Biochemist: The target is the putative nuclease HARBI1 from Acanthomorphata, possibly a single domain of it: MVVFPGHKPLRNIKEEFHRIAGLPNVMGCVDGTQIPITAPAENEADYVNRKSFHSINVKIICDAAYIVTNVEAKWPGSVHDSRIYRECSLSNRFARGEFDGYLLGDRGCPCQPSLLTPYPDPEPGPQQRFNVAHCRTRARVEMTIGTLKSRFQCLQKLRVTPERACDIIVACVVLHNIAIIRGEQHPAIRSR

The starting minibinder is: MVRYEERGDIIRIRIYDEDGDLILDFEVYMSVLFEEYYEVLKIVDEEKARKVVAKLRELKRRRQ

Predicted structure:
């Protein structure tokens, strides 16, 4: 159900991204989100994030149609996003050269050859146009996370162990994908 | 425990664990193919996954 870069042919995935704002060779948009949990019985401090609540730090990659193509739901809330991006299994697959293309990340992502981030101080012209296209394209993963949290109200706070929470998060992601594939879309997505 | 709420063509499904805590709360259109739901829901609880799929099939038969 969750397959990177997706179930569609790679050419089609790249073409669908290109239609958004003209960026070539995009395979996915990546973002992270904190999913609140109750204080765990063990290793409680590991799960306290920078906003001082207990959570799982979840990494999501989606395609242009809001389908989640990768989910990492195993990191305690205190773990910084940069560590997750460096240590995830997908990073190793990119390093081995398995993919011809790029992911789009926000400015907080680590600098990597296959992970494109916005220019922090863009010069007029091509750099500014890239940042605009990048922002428009990455709206897809922002909307995907928002839709997940709206459709699956349990993701507002999971009152289970961290291990159980991770399983539930993955199940919600797969249910989200099934709904999109079958034409069952959350009202928020349908109105946009 | 699994609880169901029908609202027209939509069924709301709530799945609780052995301790009574809510673990999943979601909606499906009754027109949906249910085999994929079983494979997903068994990640959380296989017995409850069987109950959900059986219930959805029953409801779909009643509407034919």
């Amino acid at each position: 159900m969750v397959v990177f870069p997706g179930h569609k042919p790679l050419r089609n995935i790249k073409e669908e991204f290109h239609r958004i704002a003209g960026l070539p060779n995009v395979m996915g948009c990546v973002d992270g989100t904190q999913i609140p949990i109750t204080a765990p019985a063990e290793n409680e401090a590991d799960y306290v994030n920078r906003k001082s609540f207990h959570s799982i730090n979840v990494k999501i990659i989606c395609d242009a149609a809001y389908i989640v193509t990768n989910v990492e739901a195993k990191w305690p809330g205190s773990v910084h996003d940069s560590r997750i991006y460096r240590e995830c299994s997908l990073s190793n697959r990119f390093a081995r050269g398995e993919f011809d293309g790029y992911l789009l990340g926000d400015r907080g992502c680590p600098c990597q050859p296959s992970l494109l981030t916005p220019y922090p101080d863009p010069e007029p012209g091509p750099q500014q146009r890239f940042n605009v296209a990048h922002c428009r394209t990455r709206a897809r993963v922002e909307m995907t996370i928002g839709t997940l949290k709206s459709r699956f109200q349990c993701l507002q706070k999971l009152r289970v162990t961290p291990e159980r929470a991770c399983d539930i998060i993955v199940a919600c992601v797969v249910l989200h994908n099934i709904a999109i594939i079958r034409g069952e879309q959350h009202p928020a997505i349908r109105s946009r | 425990m699994v609880r169901y709420e029908e609202r027209g063509d939509i069924i709301r499904i709530r799945i609780y664990d052995e301790d009574g805590d809510l673990i999943l709360d979601f909606e499906v259109y009754m027109s949906v193919l249910f085999e994929e739901y079983y494979e997903v829901l068994k990640i959380v609880d296989e017995e409850k996954a069987r109950k959900v799929v059986a219930k959805l099939r029953e409801l779909k038969r009643r509407r034919q």

Structural biologist: Every structure here is a computed model of binder and target together, so the binding outcomes are predicted rather than measured.

Biochemist: What does Asp21→Glu/Glu36→Leu do to the binder?

Structural biologist: It makes a poorer predicted binder, so the starting design remains the parent sequence. The binder's Asp21, in a loop, only grazes target Arg159, while Glu36 in its first helix forms a salt bridge with target Arg182. Leucine cannot keep that charge pair, which may explain the loss, but the new complex is uncertain and this design doesn't separate the edits.

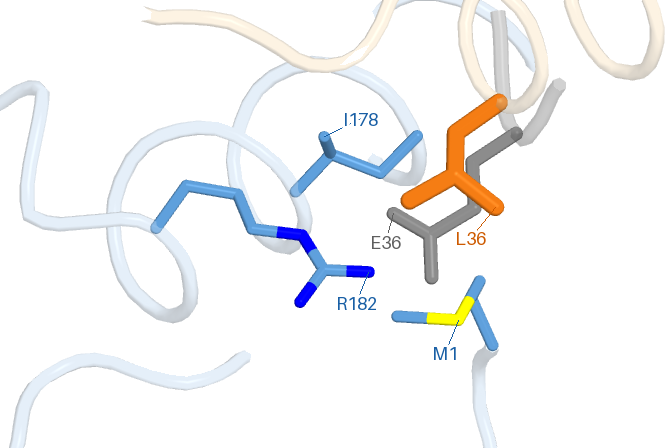
Glu36→Leu, with the old side chain in gray, the new one in orange, and target Met1, Ile178 and Arg182 in blue. Dashes in these pictures mark polar contacts in a single prediction; the text goes by what most predictions agree on, which may be fewer bonds.

Biochemist: How about Phe26→Leu?

Structural biologist: This design is a poorer predicted binder and is set aside. Phe26, on the binder's third strand, rests against target Phe152 and Leu175. The leucine version has no reliable placement, but a smaller, nonaromatic side chain probably covers that hydrophobic patch less well.

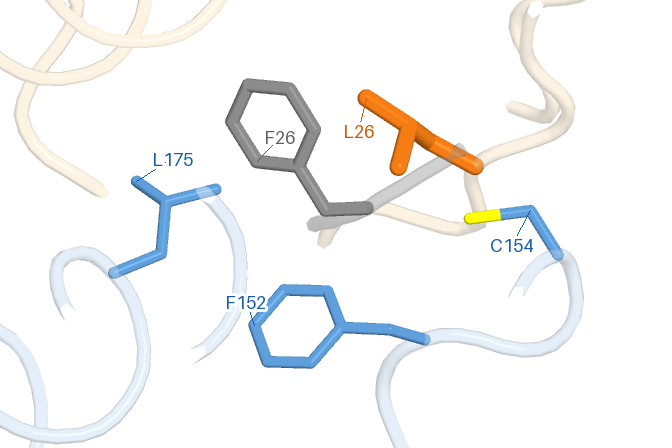
Phe26→Leu beside target Phe152, Cys154 and Leu175.

Biochemist: What happens with Asp21→Asn/Ser31→Asp?

Structural biologist: The result is a better predicted binder, and both edits enter the parent sequence. Where Asp21 only brushed target Arg159, Asn21 lies against it and hydrogen-bonds to its backbone. An amide can donate a hydrogen bond, which a charged carboxylate cannot. Binder loop residue Ser31 had no consistent partner, and Asp31 just reaches target His186.

Meanwhile, the binder loses Glu27's backbone hydrogen bond to target Arg151, and its Tyr29 and Val32 come away from target Glu184. The new bond may help, but neither edit can take the credit alone.

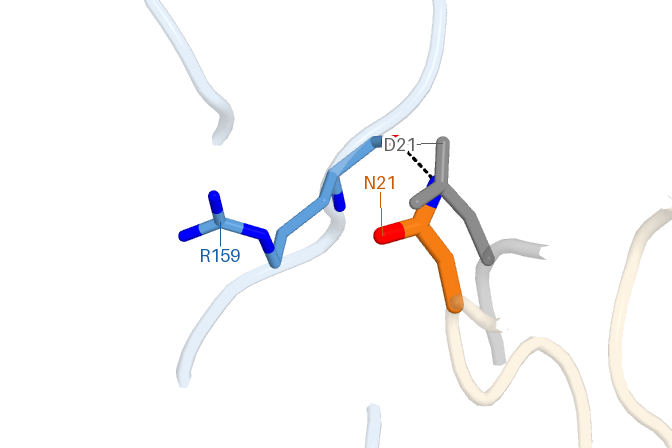
Asp21→Asn with target Arg159.

Biochemist: And Ile23→Tyr on that new parent sequence?

Structural biologist: It is a poorer predicted binder, so isoleucine stays. Ile23, on the third strand, sits against target Ile168. Tyrosine instead contacts target Cys154 and makes backbone-to-backbone hydrogen bonds with Gln153 and Cys154, while the binder's Asn21 loses its bond to target Arg159. The larger ring may shift the binder, giving up more than the new bonds return.

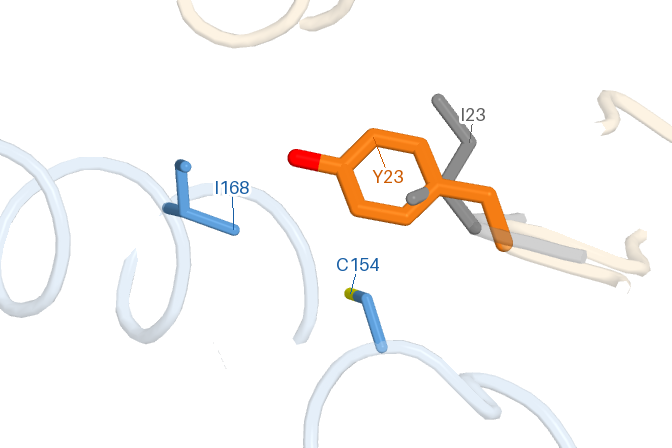
Ile23→Tyr near target Cys154 and Ile168, with the old binder laid onto the new pose.

Biochemist: What does Tyr37→Asn give?

Structural biologist: A far poorer predicted binder, and the edit is dropped. Tyr37, in the first helix, lies against target Leu175 and Ile178. The edited binder cannot be placed with confidence, but short, polar asparagine is presumably a weak substitute for a broad ring on those nonpolar side chains.

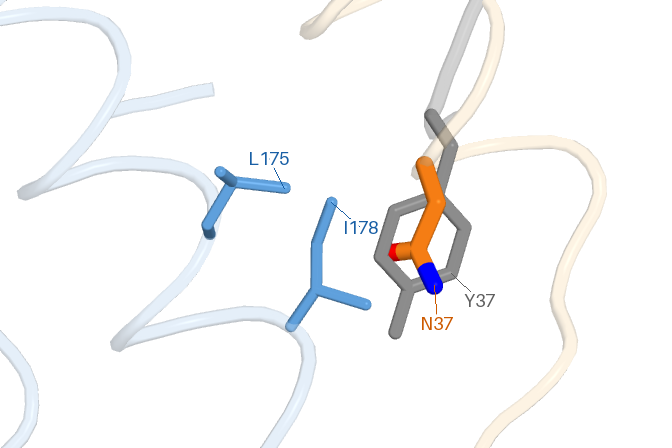
Tyr37→Asn with target Leu175 and Ile178.

Biochemist: How does Glu27→Gln compare?

Structural biologist: Predicted binding is about the same, and the parent sequence keeps glutamate. This third-strand residue only skims target Arg190, and glutamine finds no lasting contact. The negative charge seems to matter little here.

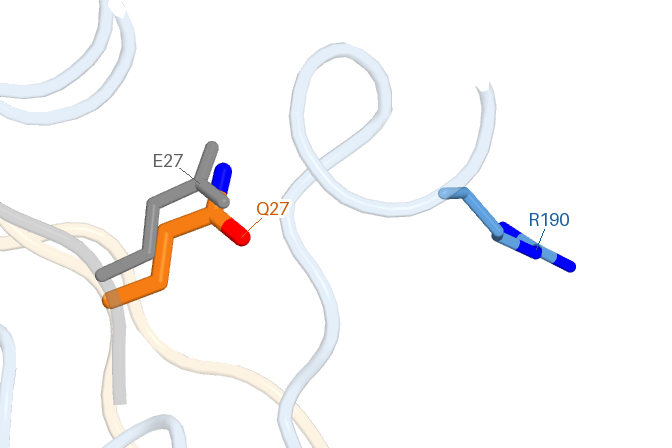
Glu27→Gln near target Arg190.

Biochemist: What about Glu36→Leu by itself?

Structural biologist: Alone, it also yields a poorer predicted binder and is not kept. The model gives no dependable arrangement for the complex, but leucine removes the charge that pairs with target Arg182. With the edit isolated, the case for that salt bridge is stronger.

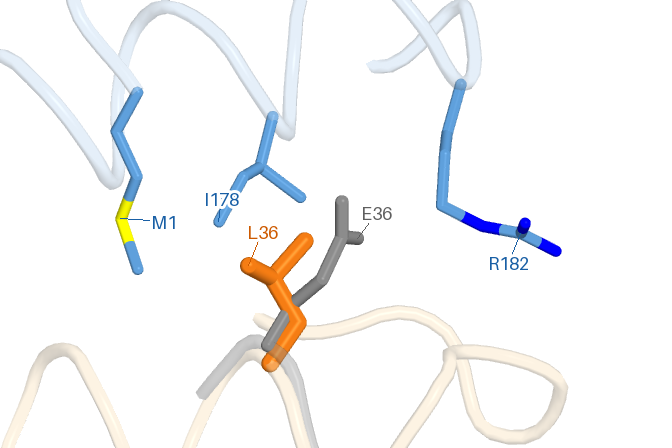
Glu36→Leu alongside target Met1, Ile178 and Arg182.

Biochemist: And Glu36→Tyr?

Structural biologist: That design is a poorer predicted binder too, so Glu36 stays. Tyrosine exchanges the salt bridge to target Arg182 for a glancing contact with target Ile178. Both uncharged replacements fall short, suggesting that charge serves this parent sequence better than added nonpolar surface.

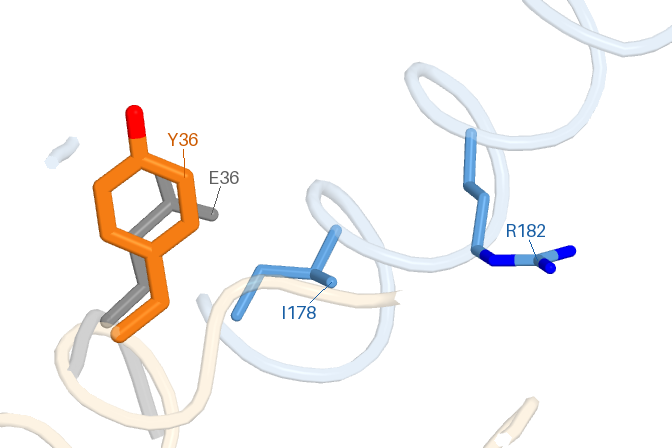
Glu36→Tyr with target Ile178 and Arg182.

Biochemist: What comes of Val44→Phe?

Structural biologist: Phenylalanine makes a poorer predicted binder, and valine is retained. Val44, in the first helix, nestles against target Ile168 while its backbone hydrogen-bonds to target Arg164. The ring may be too bulky for that spot, though the new complex is too uncertain to show it.

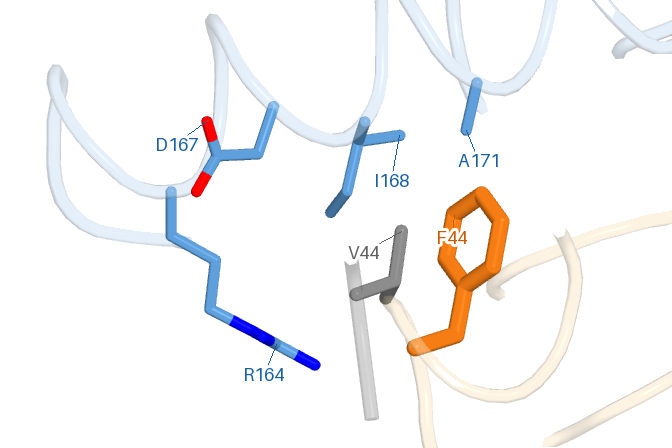
Val44→Phe among target Arg164, Asp167, Ile168 and Ala171.

Biochemist: How does Phe26→Glu fare?

Structural biologist: It is a far poorer predicted binder and is discarded. No trustworthy pose emerges, but putting a carboxylate where the ring met target Phe152 and Leu175 would sacrifice hydrophobic contact and pull a charge out of water. That fits the milder loss with leucine, which is at least nonpolar.

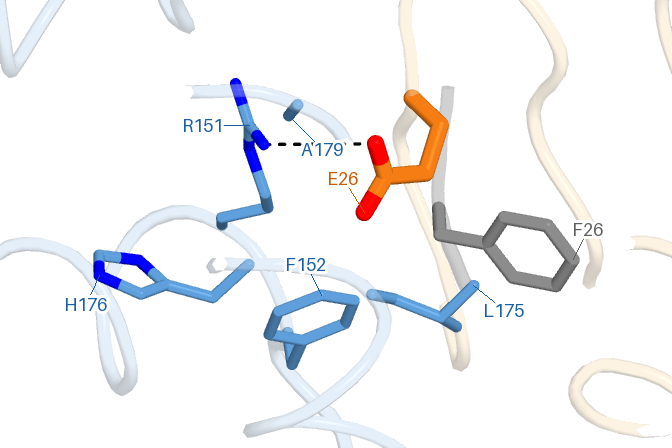
Phe26→Glu with target Arg151, Phe152, Leu175, His176 and Ala179.

Biochemist: And Leu33→Ala?

Structural biologist: Predicted binding is essentially unchanged, and the parent sequence stands. Leucine and alanine at this binder loop position both make only faint contact with target Arg182, so the longer side chain appears to add little.

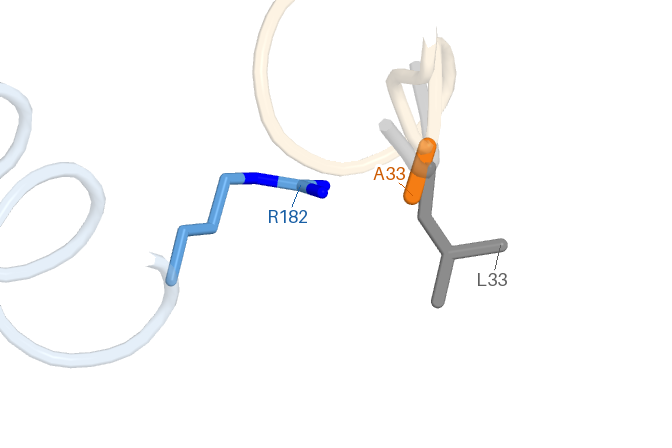
Leu33→Ala near target Arg182.

Biochemist: What about Val44→Ala?

Structural biologist: This one is a far poorer predicted binder, so valine stays again. Its position on the target is unresolved. Alanine could in principle keep the backbone bond to target Arg164, which points to lost side-chain contact with target Ile168. Taken with phenylalanine, it suggests a site that suits something close to valine's size.

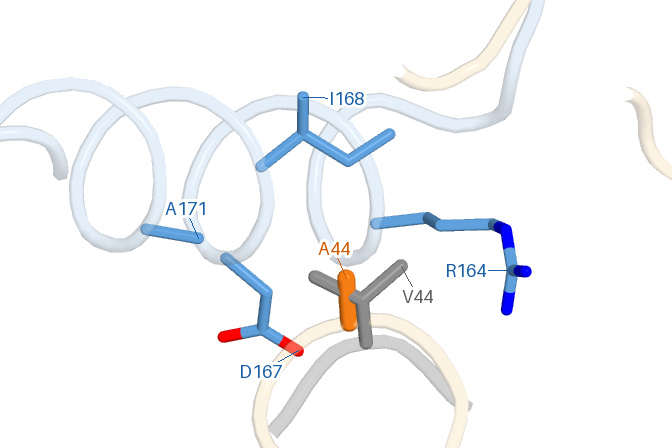
Val44→Ala among target Arg164, Asp167, Ile168 and Ala171.

Biochemist: What does Ile43→Leu do?

Structural biologist: It gives a better predicted binder and joins the parent sequence. Ile43, in the first helix, leans on target Asp167, whereas leucine lightly touches both Asp167 and Val170. Leucine generally favors helices more than isoleucine does, which might contribute, but the contacts themselves don't explain the gain.

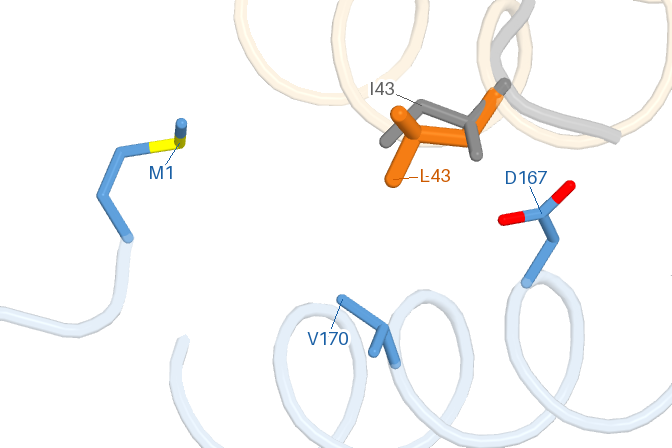
Ile43→Leu with target Met1, Asp167 and Val170.

Biochemist: How about Arg12→Phe?

Structural biologist: The design is a far better predicted binder, and Phe12 is carried forward. Neither residue at this second-strand position holds a contact with the target. The gains appear elsewhere: binder Leu22 now meets target Cys154, and binder Asp25 settles against target Phe152 and hydrogen-bonds to the backbone of target Gln153. The effect looks indirect, perhaps because phenylalanine steadies the sheet that presents the third strand.

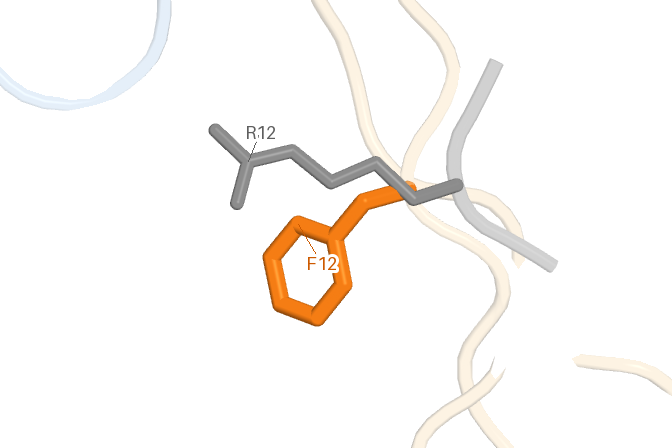
Arg12→Phe, with no target residue close enough to be drawn.

Biochemist: What happens with Phe26→Gln/Tyr29→Asn?

Structural biologist: Together they make a far poorer predicted binder, and neither is kept. Both sit on the third strand, where Phe26 covers target Phe152 and Leu175 and Tyr29 has no stable target contact in this parent sequence. The new complex is not modelled with confidence. Losing the Phe26 ring is a likely cause, given the single edits there, but Tyr29→Asn may contribute.

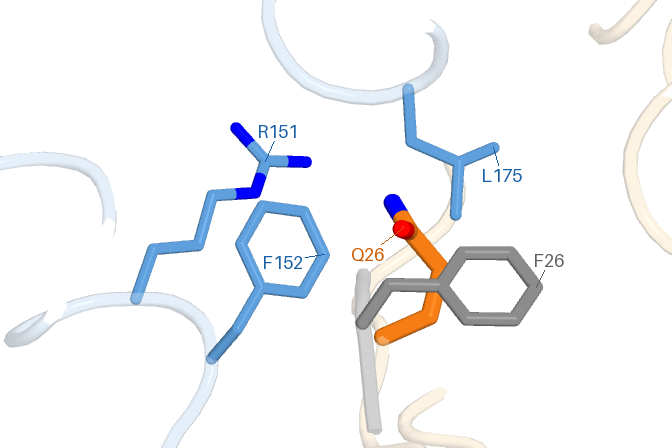
Phe26→Gln with target Arg151, Phe152 and Leu175.

Biochemist: And Arg63→Gln?

Structural biologist: A better predicted binder results, and the edit is kept. Position 63, in the binder's second helix, has no persistent target contact before or after. Elsewhere, binder Tyr29 gains contact with target Ala179, and binder Val32 with target Ile178. How the edit brings that about is unclear.

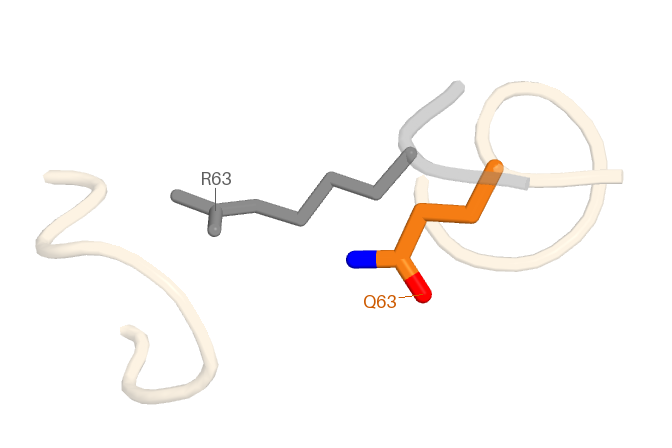
Arg63→Gln, with no target residue near enough to show.

Biochemist: Which design comes out best overall?

Structural biologist: The one carrying Arg12→Phe/Asp21→Asn/Ser31→Asp/Ile43→Leu/Arg63→Gln. It is a far better predicted binder than the start, with a confidently modelled interface. Its sequence is: MVRYEERGDIIFIRIYDEDGNLILDFEVYMDVLFEEYYEVLKLVDEEKARKVVAKLRELKRRQQ

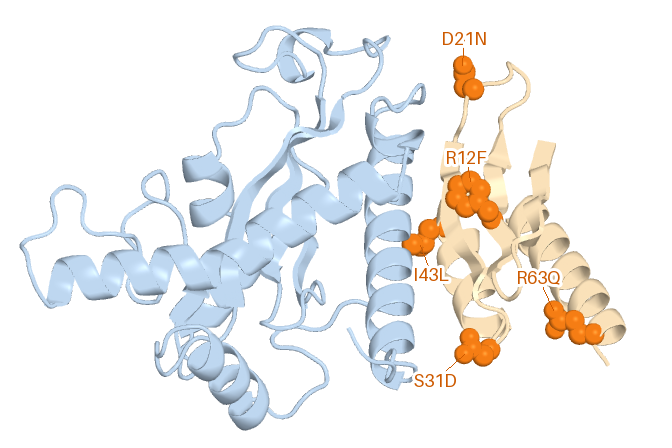
The whole final complex, with the target in pale blue, the binder in pale orange, and side chains that differ from the start as orange spheres.

Biochemist: So what does this target want from a binder?

Structural biologist: The predictions favor hydrophobic coverage of target Phe152 and the helical surface around Ile168, Ala171, Leu175 and Ile178. On the binder, that means aromatic rings at 26 and 37, isoleucine at 23, leucine at 43 and compact valine at 44. Binder Leu24 and Val40 also lie on that surface, though no edit tests them.

Polar contacts surround this core. Binder Asp25 hydrogen-bonds to the target backbone at Gln153 and Cys154, and binder Asn21 rests against target Arg159. An acidic partner for target Arg182 also seems favored: binder Glu36 supplies it in earlier designs, and Asp31 in the final one. Away from the interface, the predictions prefer phenylalanine at binder position 12 and glutamine at 63 over arginine.

They argue against smaller or polar replacements for the binder's rings at 26 and 37, tyrosine at 23, a much larger or smaller residue at 44, and trading Glu36 for leucine or tyrosine while it holds the salt bridge.